# Shaping a Nanobody Around a Loop Glutamine

Let's begin with a glutamine. It sits in a loop of our target, a putative Se/S carrier protein-like domain-containing protein from Eubacteriales, and our starting nanobody gathers CDR1 and CDR2 around it. CDR3 lies alongside, reaching from a cluster of target arginines to the glutamates of a helix.

Here is the target: MRPKELRIIVTFETTTAAMAFESEAKKRQIAGRLIPVPREITAGCGLSFSAPIEEKEQIYNLIQQLQYQQVLELII

And the starting nanobody: QLQLVESGGGLVQAGGSMRLSCAASRNIVDMIVGWHRQAPGKQRELVAKIRGTDPLYADSVKGRFTISRDNTKNTVYLQMNSLKVEDTAVYYCAAYDFAEDRRYWGQGTQVTVSS

That glutamine is target Gln29. Numbering runs sequentially along each chain, without an antibody scheme, and residues are the nanobody's unless I assign them to the target. All structures and outcomes are model predictions, and experiments might disagree. We compare each mutant with the parent, the best design so far.

## R51G/T53D/D101N

In CDR2, Arg51 rests against target Gln29, while Thr53 has no steady partner. In CDR3, Asp101 forms salt bridges with target Arg2 and Arg7.

This mutant outperforms the start in silico and becomes the parent. Gly51 hydrogen-bonds through its backbone to target Gln29. Asn101 trades the salt bridges for hydrogen bonds to target Arg7 and the backbone of target Ser50. An amide donates as well as accepts, which may suit this spot, though the substitutions share the credit.

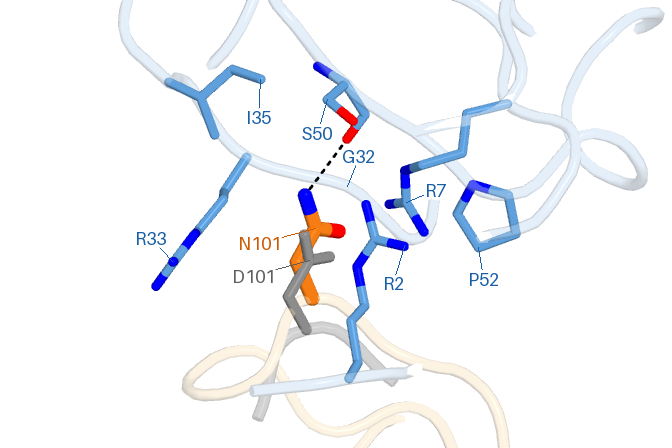
D101N among target Arg2, Arg7, Arg33 and Ser50, with the old side chain gray, the new one orange and target residues blue. Dashes in these pictures mark polar contacts in a single prediction; the discussion ignores those that don't recur across predictions.

## D54E/F98Y/R103M

Asp54 and Phe98 use their backbones to hold target Gln29 and Arg33, respectively. Arg103, in CDR3, lies against target Pro52 and pairs with target Glu54 and Glu55.

The combination is predicted to be harmless but no better, so the parent stays. Both backbone bonds survive, and Met103 keeps the proline contact without the salt bridges. Perhaps those are dispensable, or new backbone bonds from Gly52 and Glu100 compensate.

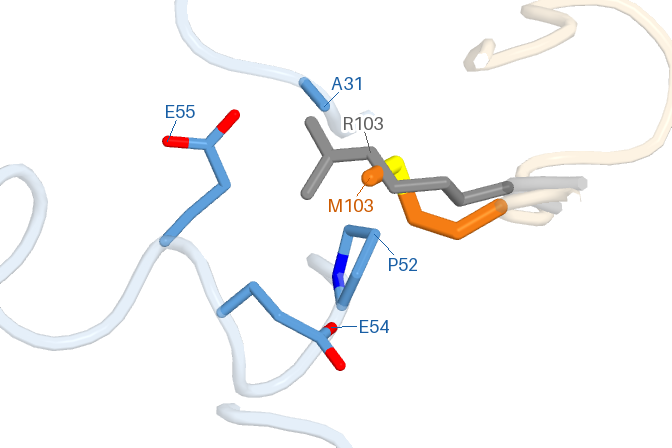
R103M beside target Pro52, Glu54 and Glu55.

## D54Q/Y96S/F98Q

Those same backbone contributors now change alongside Tyr96, a CDR3 residue that covers target Ala31, Gly32 and Pro52 and hydrogen-bonds to that glycine's backbone.

The mutant scores far below the parent, and no reliable complex emerges. Serine is probably too small to replace the ring, although we cannot separate its effect.

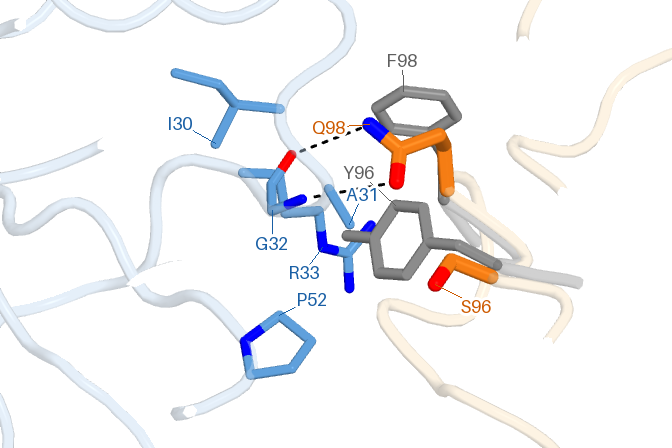
Y96S and F98Q near target Ala31, Gly32, Arg33 and Pro52.

## F98L/E100D/R103I

We return to Phe98, by target Arg33, and the salt-bridging Arg103, adding Glu100, which only grazes target Arg2.

Together, the substitutions are predicted to diminish binding. Leu98 gains packing against target Arg33, but Ile103 cannot pair with the target glutamates, and Arg102 sits near the like-charged target Arg2. Methionine gave up the same salt bridges at no net cost, so their loss is unlikely to be the whole explanation.

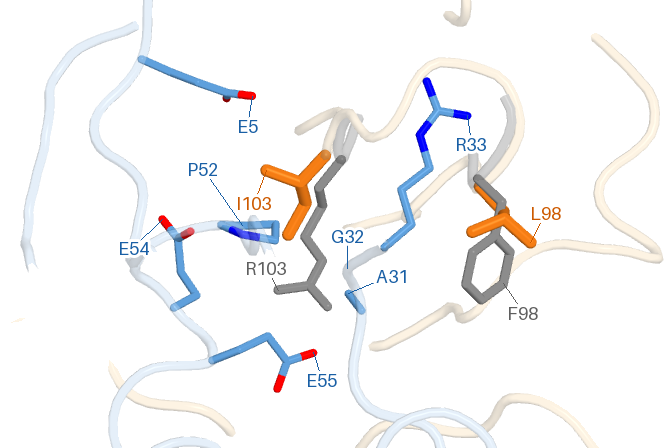
R103I and F98L with target Arg33, Pro52, Glu54 and Glu55.

## Y96Q/F98E/N101Y

Here we replace Tyr96 over the target loop, Phe98 beside target Arg33, and Asn101, which links target Arg7 and Ser50.

In silico, this mutant underperforms badly and cannot be placed with confidence. Removing a ring at 96 and crowding one in at 101 are both plausible causes.

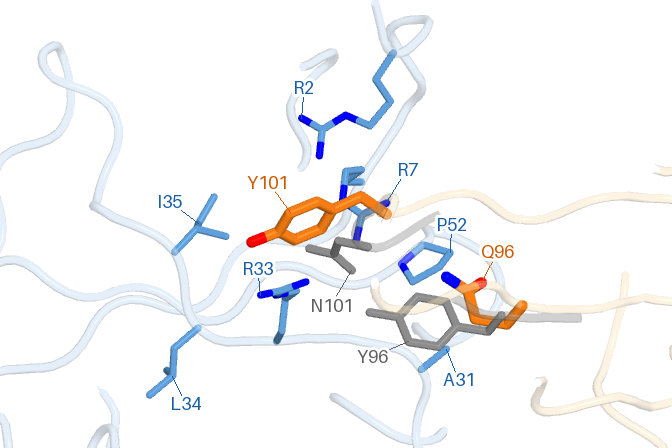
N101Y and Y96Q near target Arg7, Ala31, Arg33 and Pro52.

## A99Y/N101H

Ala99 makes a backbone hydrogen bond to target Arg33, and Asn101 leans on that same arginine. What happens when both become rings?

The pair is predicted to be very harmful, leaving no dependable binding geometry. I suspect this stretch of CDR3 has little room, but either substitution could be responsible.

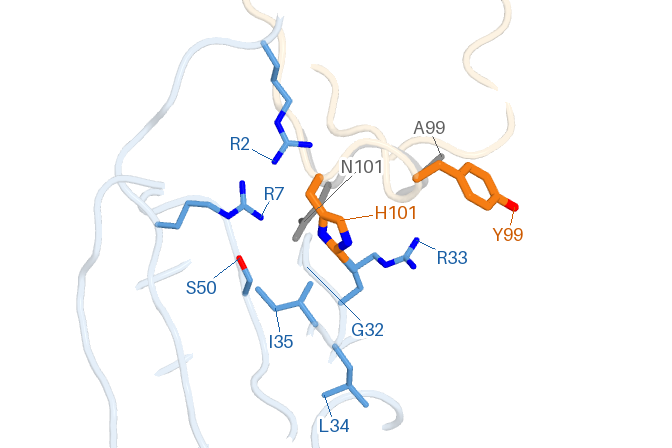
N101H and A99Y around target Arg7, Arg33 and Ser50.

## Y96I/A99Q

This time Tyr96, lying across target Ala31 and Pro52, changes with Ala99, the backbone partner of target Arg33.

The result scores far below the parent, with an uncertain placement. Isoleucine is hydrophobic but offers neither a flat face nor a hydroxyl, which may matter; Gln99 could also contribute.

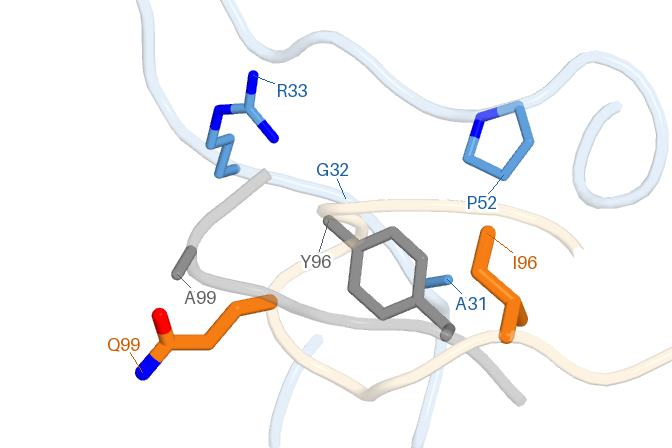
Y96I and A99Q beside target Ala31, Gly32, Arg33 and Pro52.

## I28V/A99D/R103Y

Ile28, in CDR1, has no lasting target contact. Ala99 holds target Arg33 through its backbone, and Arg103 pairs with the target's helix glutamates.

This set is predicted to boost binding, and we carry it forward. Val28 stays out of contact, and Asp99 keeps the backbone bond. Tyr103 spreads over target Ala31, Pro52 and Glu55, hydrogen-bonding to that glutamate, while Arg102 engages target Glu5 and the backbone of target Pro3. A ring with a polar tip seems well matched to a nonpolar patch with an acidic edge, though its effect is not isolated.

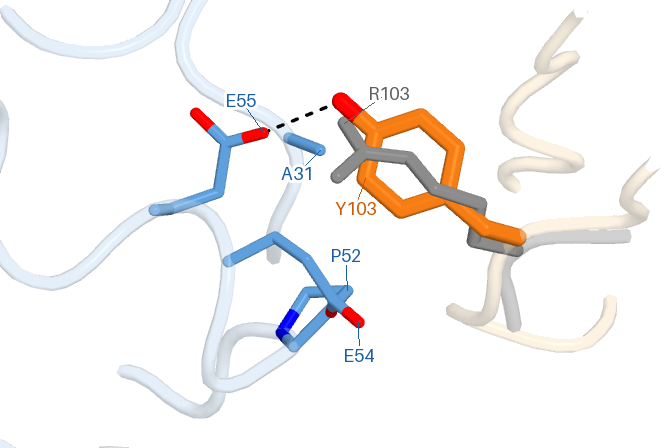
R103Y against target Ala31, Pro52, Glu54 and Glu55.

## I50T/L56I

Now look at the fringe of CDR2, where Ile50 brushes target Gln29 and Leu56 skims target Arg28 and Gln58.

The mutant scores above the parent and replaces it. Both positions remain peripheral, with Ile56 now also grazing target Gln29, and Arg102 approaches the like-charged target Arg7. These contacts do not explain the gain.

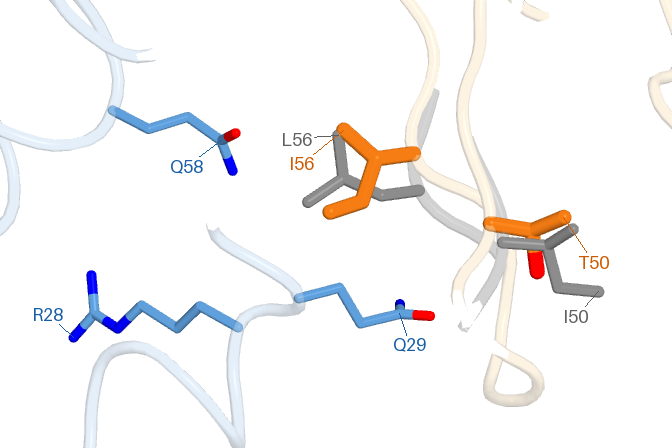
L56I and I50T near target Arg28, Gln29 and Gln58.

## D54I/Y103F

Asp54 offers its backbone to target Gln29, and Tyr103 offers its hydroxyl to target Glu55.

Replacing them underperforms in silico. Ile54 retains the backbone bond and Phe103 still covers target Ala31 and Pro52, but the glutamate bond disappears, as does one between Lys49 and target Gln58. The hydroxyl therefore looks useful, with the caveat that position 54 also changes.

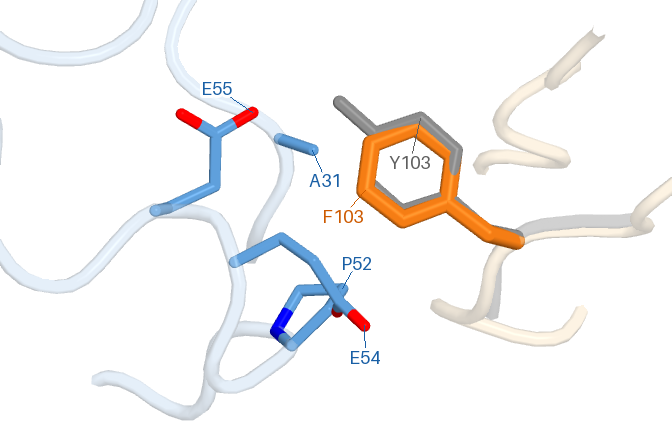
Y103F beside target Ala31, Pro52 and Glu55.

## K49A/D53N/N101I

Lys49, in CDR2, forms a salt bridge with target Glu55 and hydrogen-bonds to target Gln58 and the target Gln29 backbone. Asp53 is marginal, while Asn101 bonds to target Arg7 and Ser50.

These substitutions are predicted to diminish binding sharply, and no trustworthy pose remains. Neither alanine nor isoleucine can make side-chain hydrogen bonds, so separate polar anchors probably go at once.

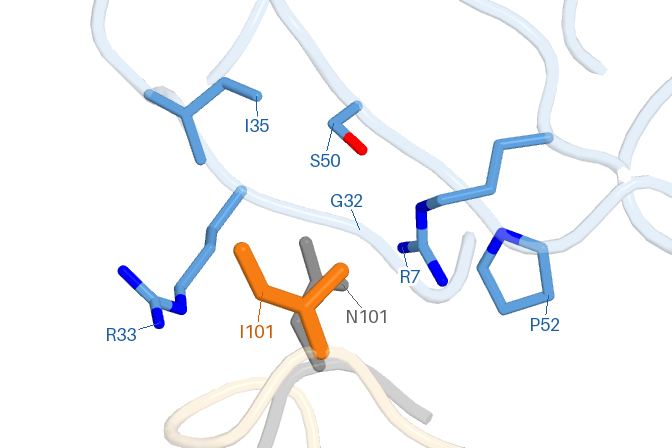
N101I, laid onto the parent's pose, among target Arg7, Arg33 and Ser50.

## I32E/D54L/I56L

Ile32, in CDR1, nestles against target Gln29 and Ala31. Asp54 bonds to that glutamine, and Ile56 just reaches it.

This mutant scores far below the parent. Leu56 settles against target Gln29, but Glu32 and Leu54 hardly meet it, and Gly51 loses its bond there. Lys49 and Tyr96 shed contacts too. A charge in place of Ile32's nonpolar surface may unsettle the whole arrangement.

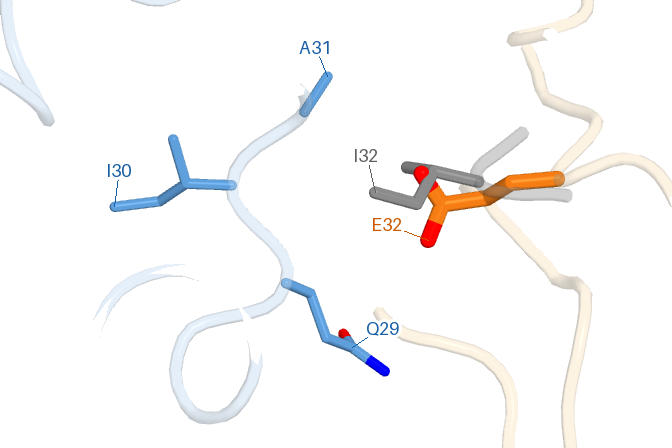
I32E next to target Gln29, Ile30 and Ala31.

## G51Q/D53K/Y96S

Gly51 bonds to target Gln29, Asp53 touches it lightly, and Tyr96 covers the neighbouring stretch of loop.

The trio is predicted to be severely harmful, yielding no convincing complex. Both mutants carrying Ser96 end this way, which points toward the missing tyrosine without clearing the CDR2 substitutions.

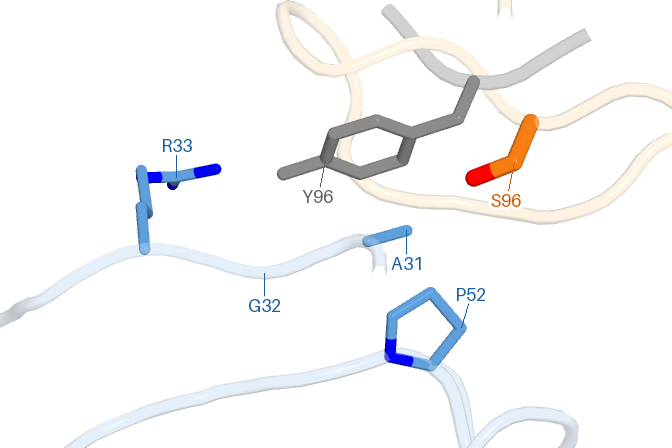
Y96S with target Ala31, Gly32 and Pro52.

## D54T/Y96M/E100Y

Alongside Asp54 at target Gln29 and Tyr96 at target Gly32, we change Glu100, which in this parent forms a salt bridge and a backbone bond with target Arg2.

The mutant underperforms by a wide margin in silico. Thr54 keeps its backbone bond, but Met96 holds only target Ala31, and Tyr100 merely rests on target Arg2. Lost coverage and lost charge pairing apparently outweigh contacts gained elsewhere.

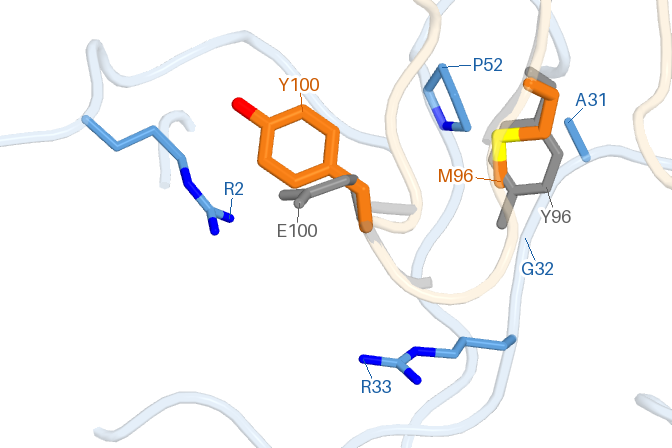
Y96M and E100Y near target Arg2, Ala31, Gly32 and Pro52.

## G51D/G52S/Y103D

Gly51 and Gly52 run past target Gln29, the first bonding to it, while Tyr103 spans target Ala31, Pro52 and Glu55.

Binding is predicted to diminish greatly, and the pose is unresolved. Asp103 would remove the ring and bring negative charge toward the target glutamates. Replacing the glycines might also strain CDR2.

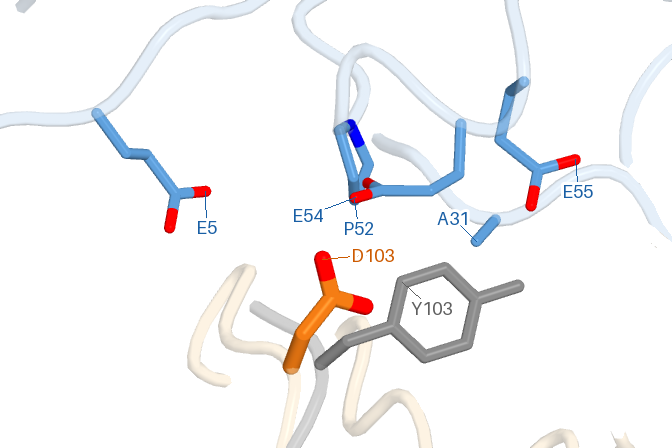
Y103D, laid onto the parent's pose, by target Pro52, Glu54 and Glu55.

## I56L/N101D/Y103M

The peripheral Ile56 and Asn101, partner of target Arg7 and Ser50, revert to their starting identities. Tyr103, bonded to target Glu55, becomes methionine.

The combination scores far below the parent. Asp101 regains a salt bridge with target Arg7 but loses target Ser50, and Met103 keeps only target Pro52. Arg102 also releases target Pro3 and Glu5. Charge pairing seemingly cannot repay the lost hydrogen bonds and packing.

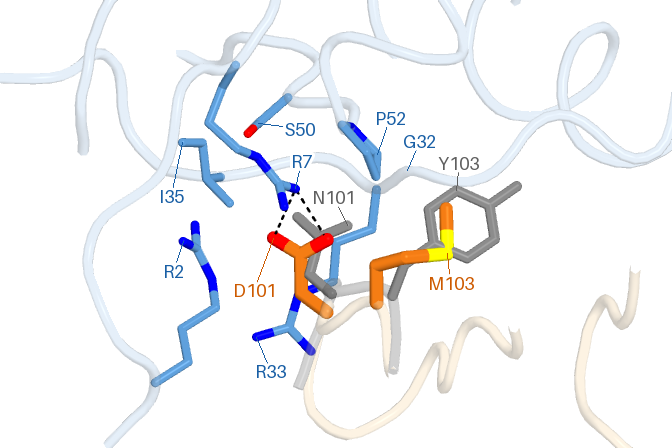
N101D and Y103M with target Arg7, Arg33, Ser50 and Pro52.

## T50Q/G51H/Y103M

Thr50 grazes target Gln29, Gly51 bonds to it, and Tyr103 sits over target Ala31 and Pro52.

This mutant is predicted to be harmful, so we keep the parent. His51 preserves the backbone bond and adds packing, but Met103 again lacks target Ala31 and Glu55. Arg44 loses target Glu54, and Lys49 loses target Gln58. A looser hold on the target helix is a reasonable reading.

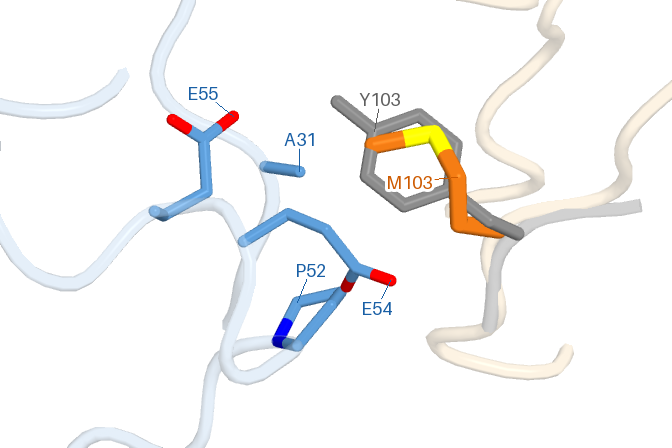
Y103M near target Ala31, Pro52, Glu54 and Glu55.

## I28V/I50T/R51G/T53D/L56I/A99D/D101N/R103Y

These are the substitutions we have carried forward. Together they give the best design, which far outperforms the start in silico and has a confidently predicted interface.

Its sequence is: QLQLVESGGGLVQAGGSMRLSCAASRNVVDMIVGWHRQAPGKQRELVAKTGGDDPIYADSVKGRFTISRDNTKNTVYLQMNSLKVEDTAVYYCAAYDFDENRYYWGQGTQVTVSS

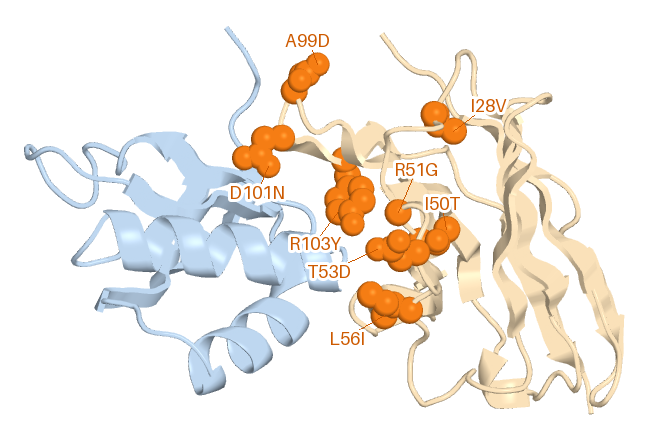
The final complex, with the target pale blue, the nanobody pale orange and side chains that differ from the start as orange spheres.

So what does this target want? Substitutions always come in groups here, so each preference is an inference. The predictions favor tyrosines at 96 and 103, their rings covering target Ala31 and Pro52 and their hydroxyls reaching the target's Gly32 backbone and Glu55. They favor a compact amide at 101, between target Arg7 and Ser50, and backbone bonds from 98 and 99 to target Arg33, with acidic residues at 99 and 100 near the target arginines.

Around target Gln29, they favor nonpolar Ile32, glycine at 51, and Lys49 tying the target's loop to its helix. Framework Arg44 and Trp105 complete the interface at target Glu54.

What they suggest avoiding is replacing Tyr96, placing rings at 99 or 101, stripping the polar groups from 49, 101 or 103, and putting an acid at 32 or 103.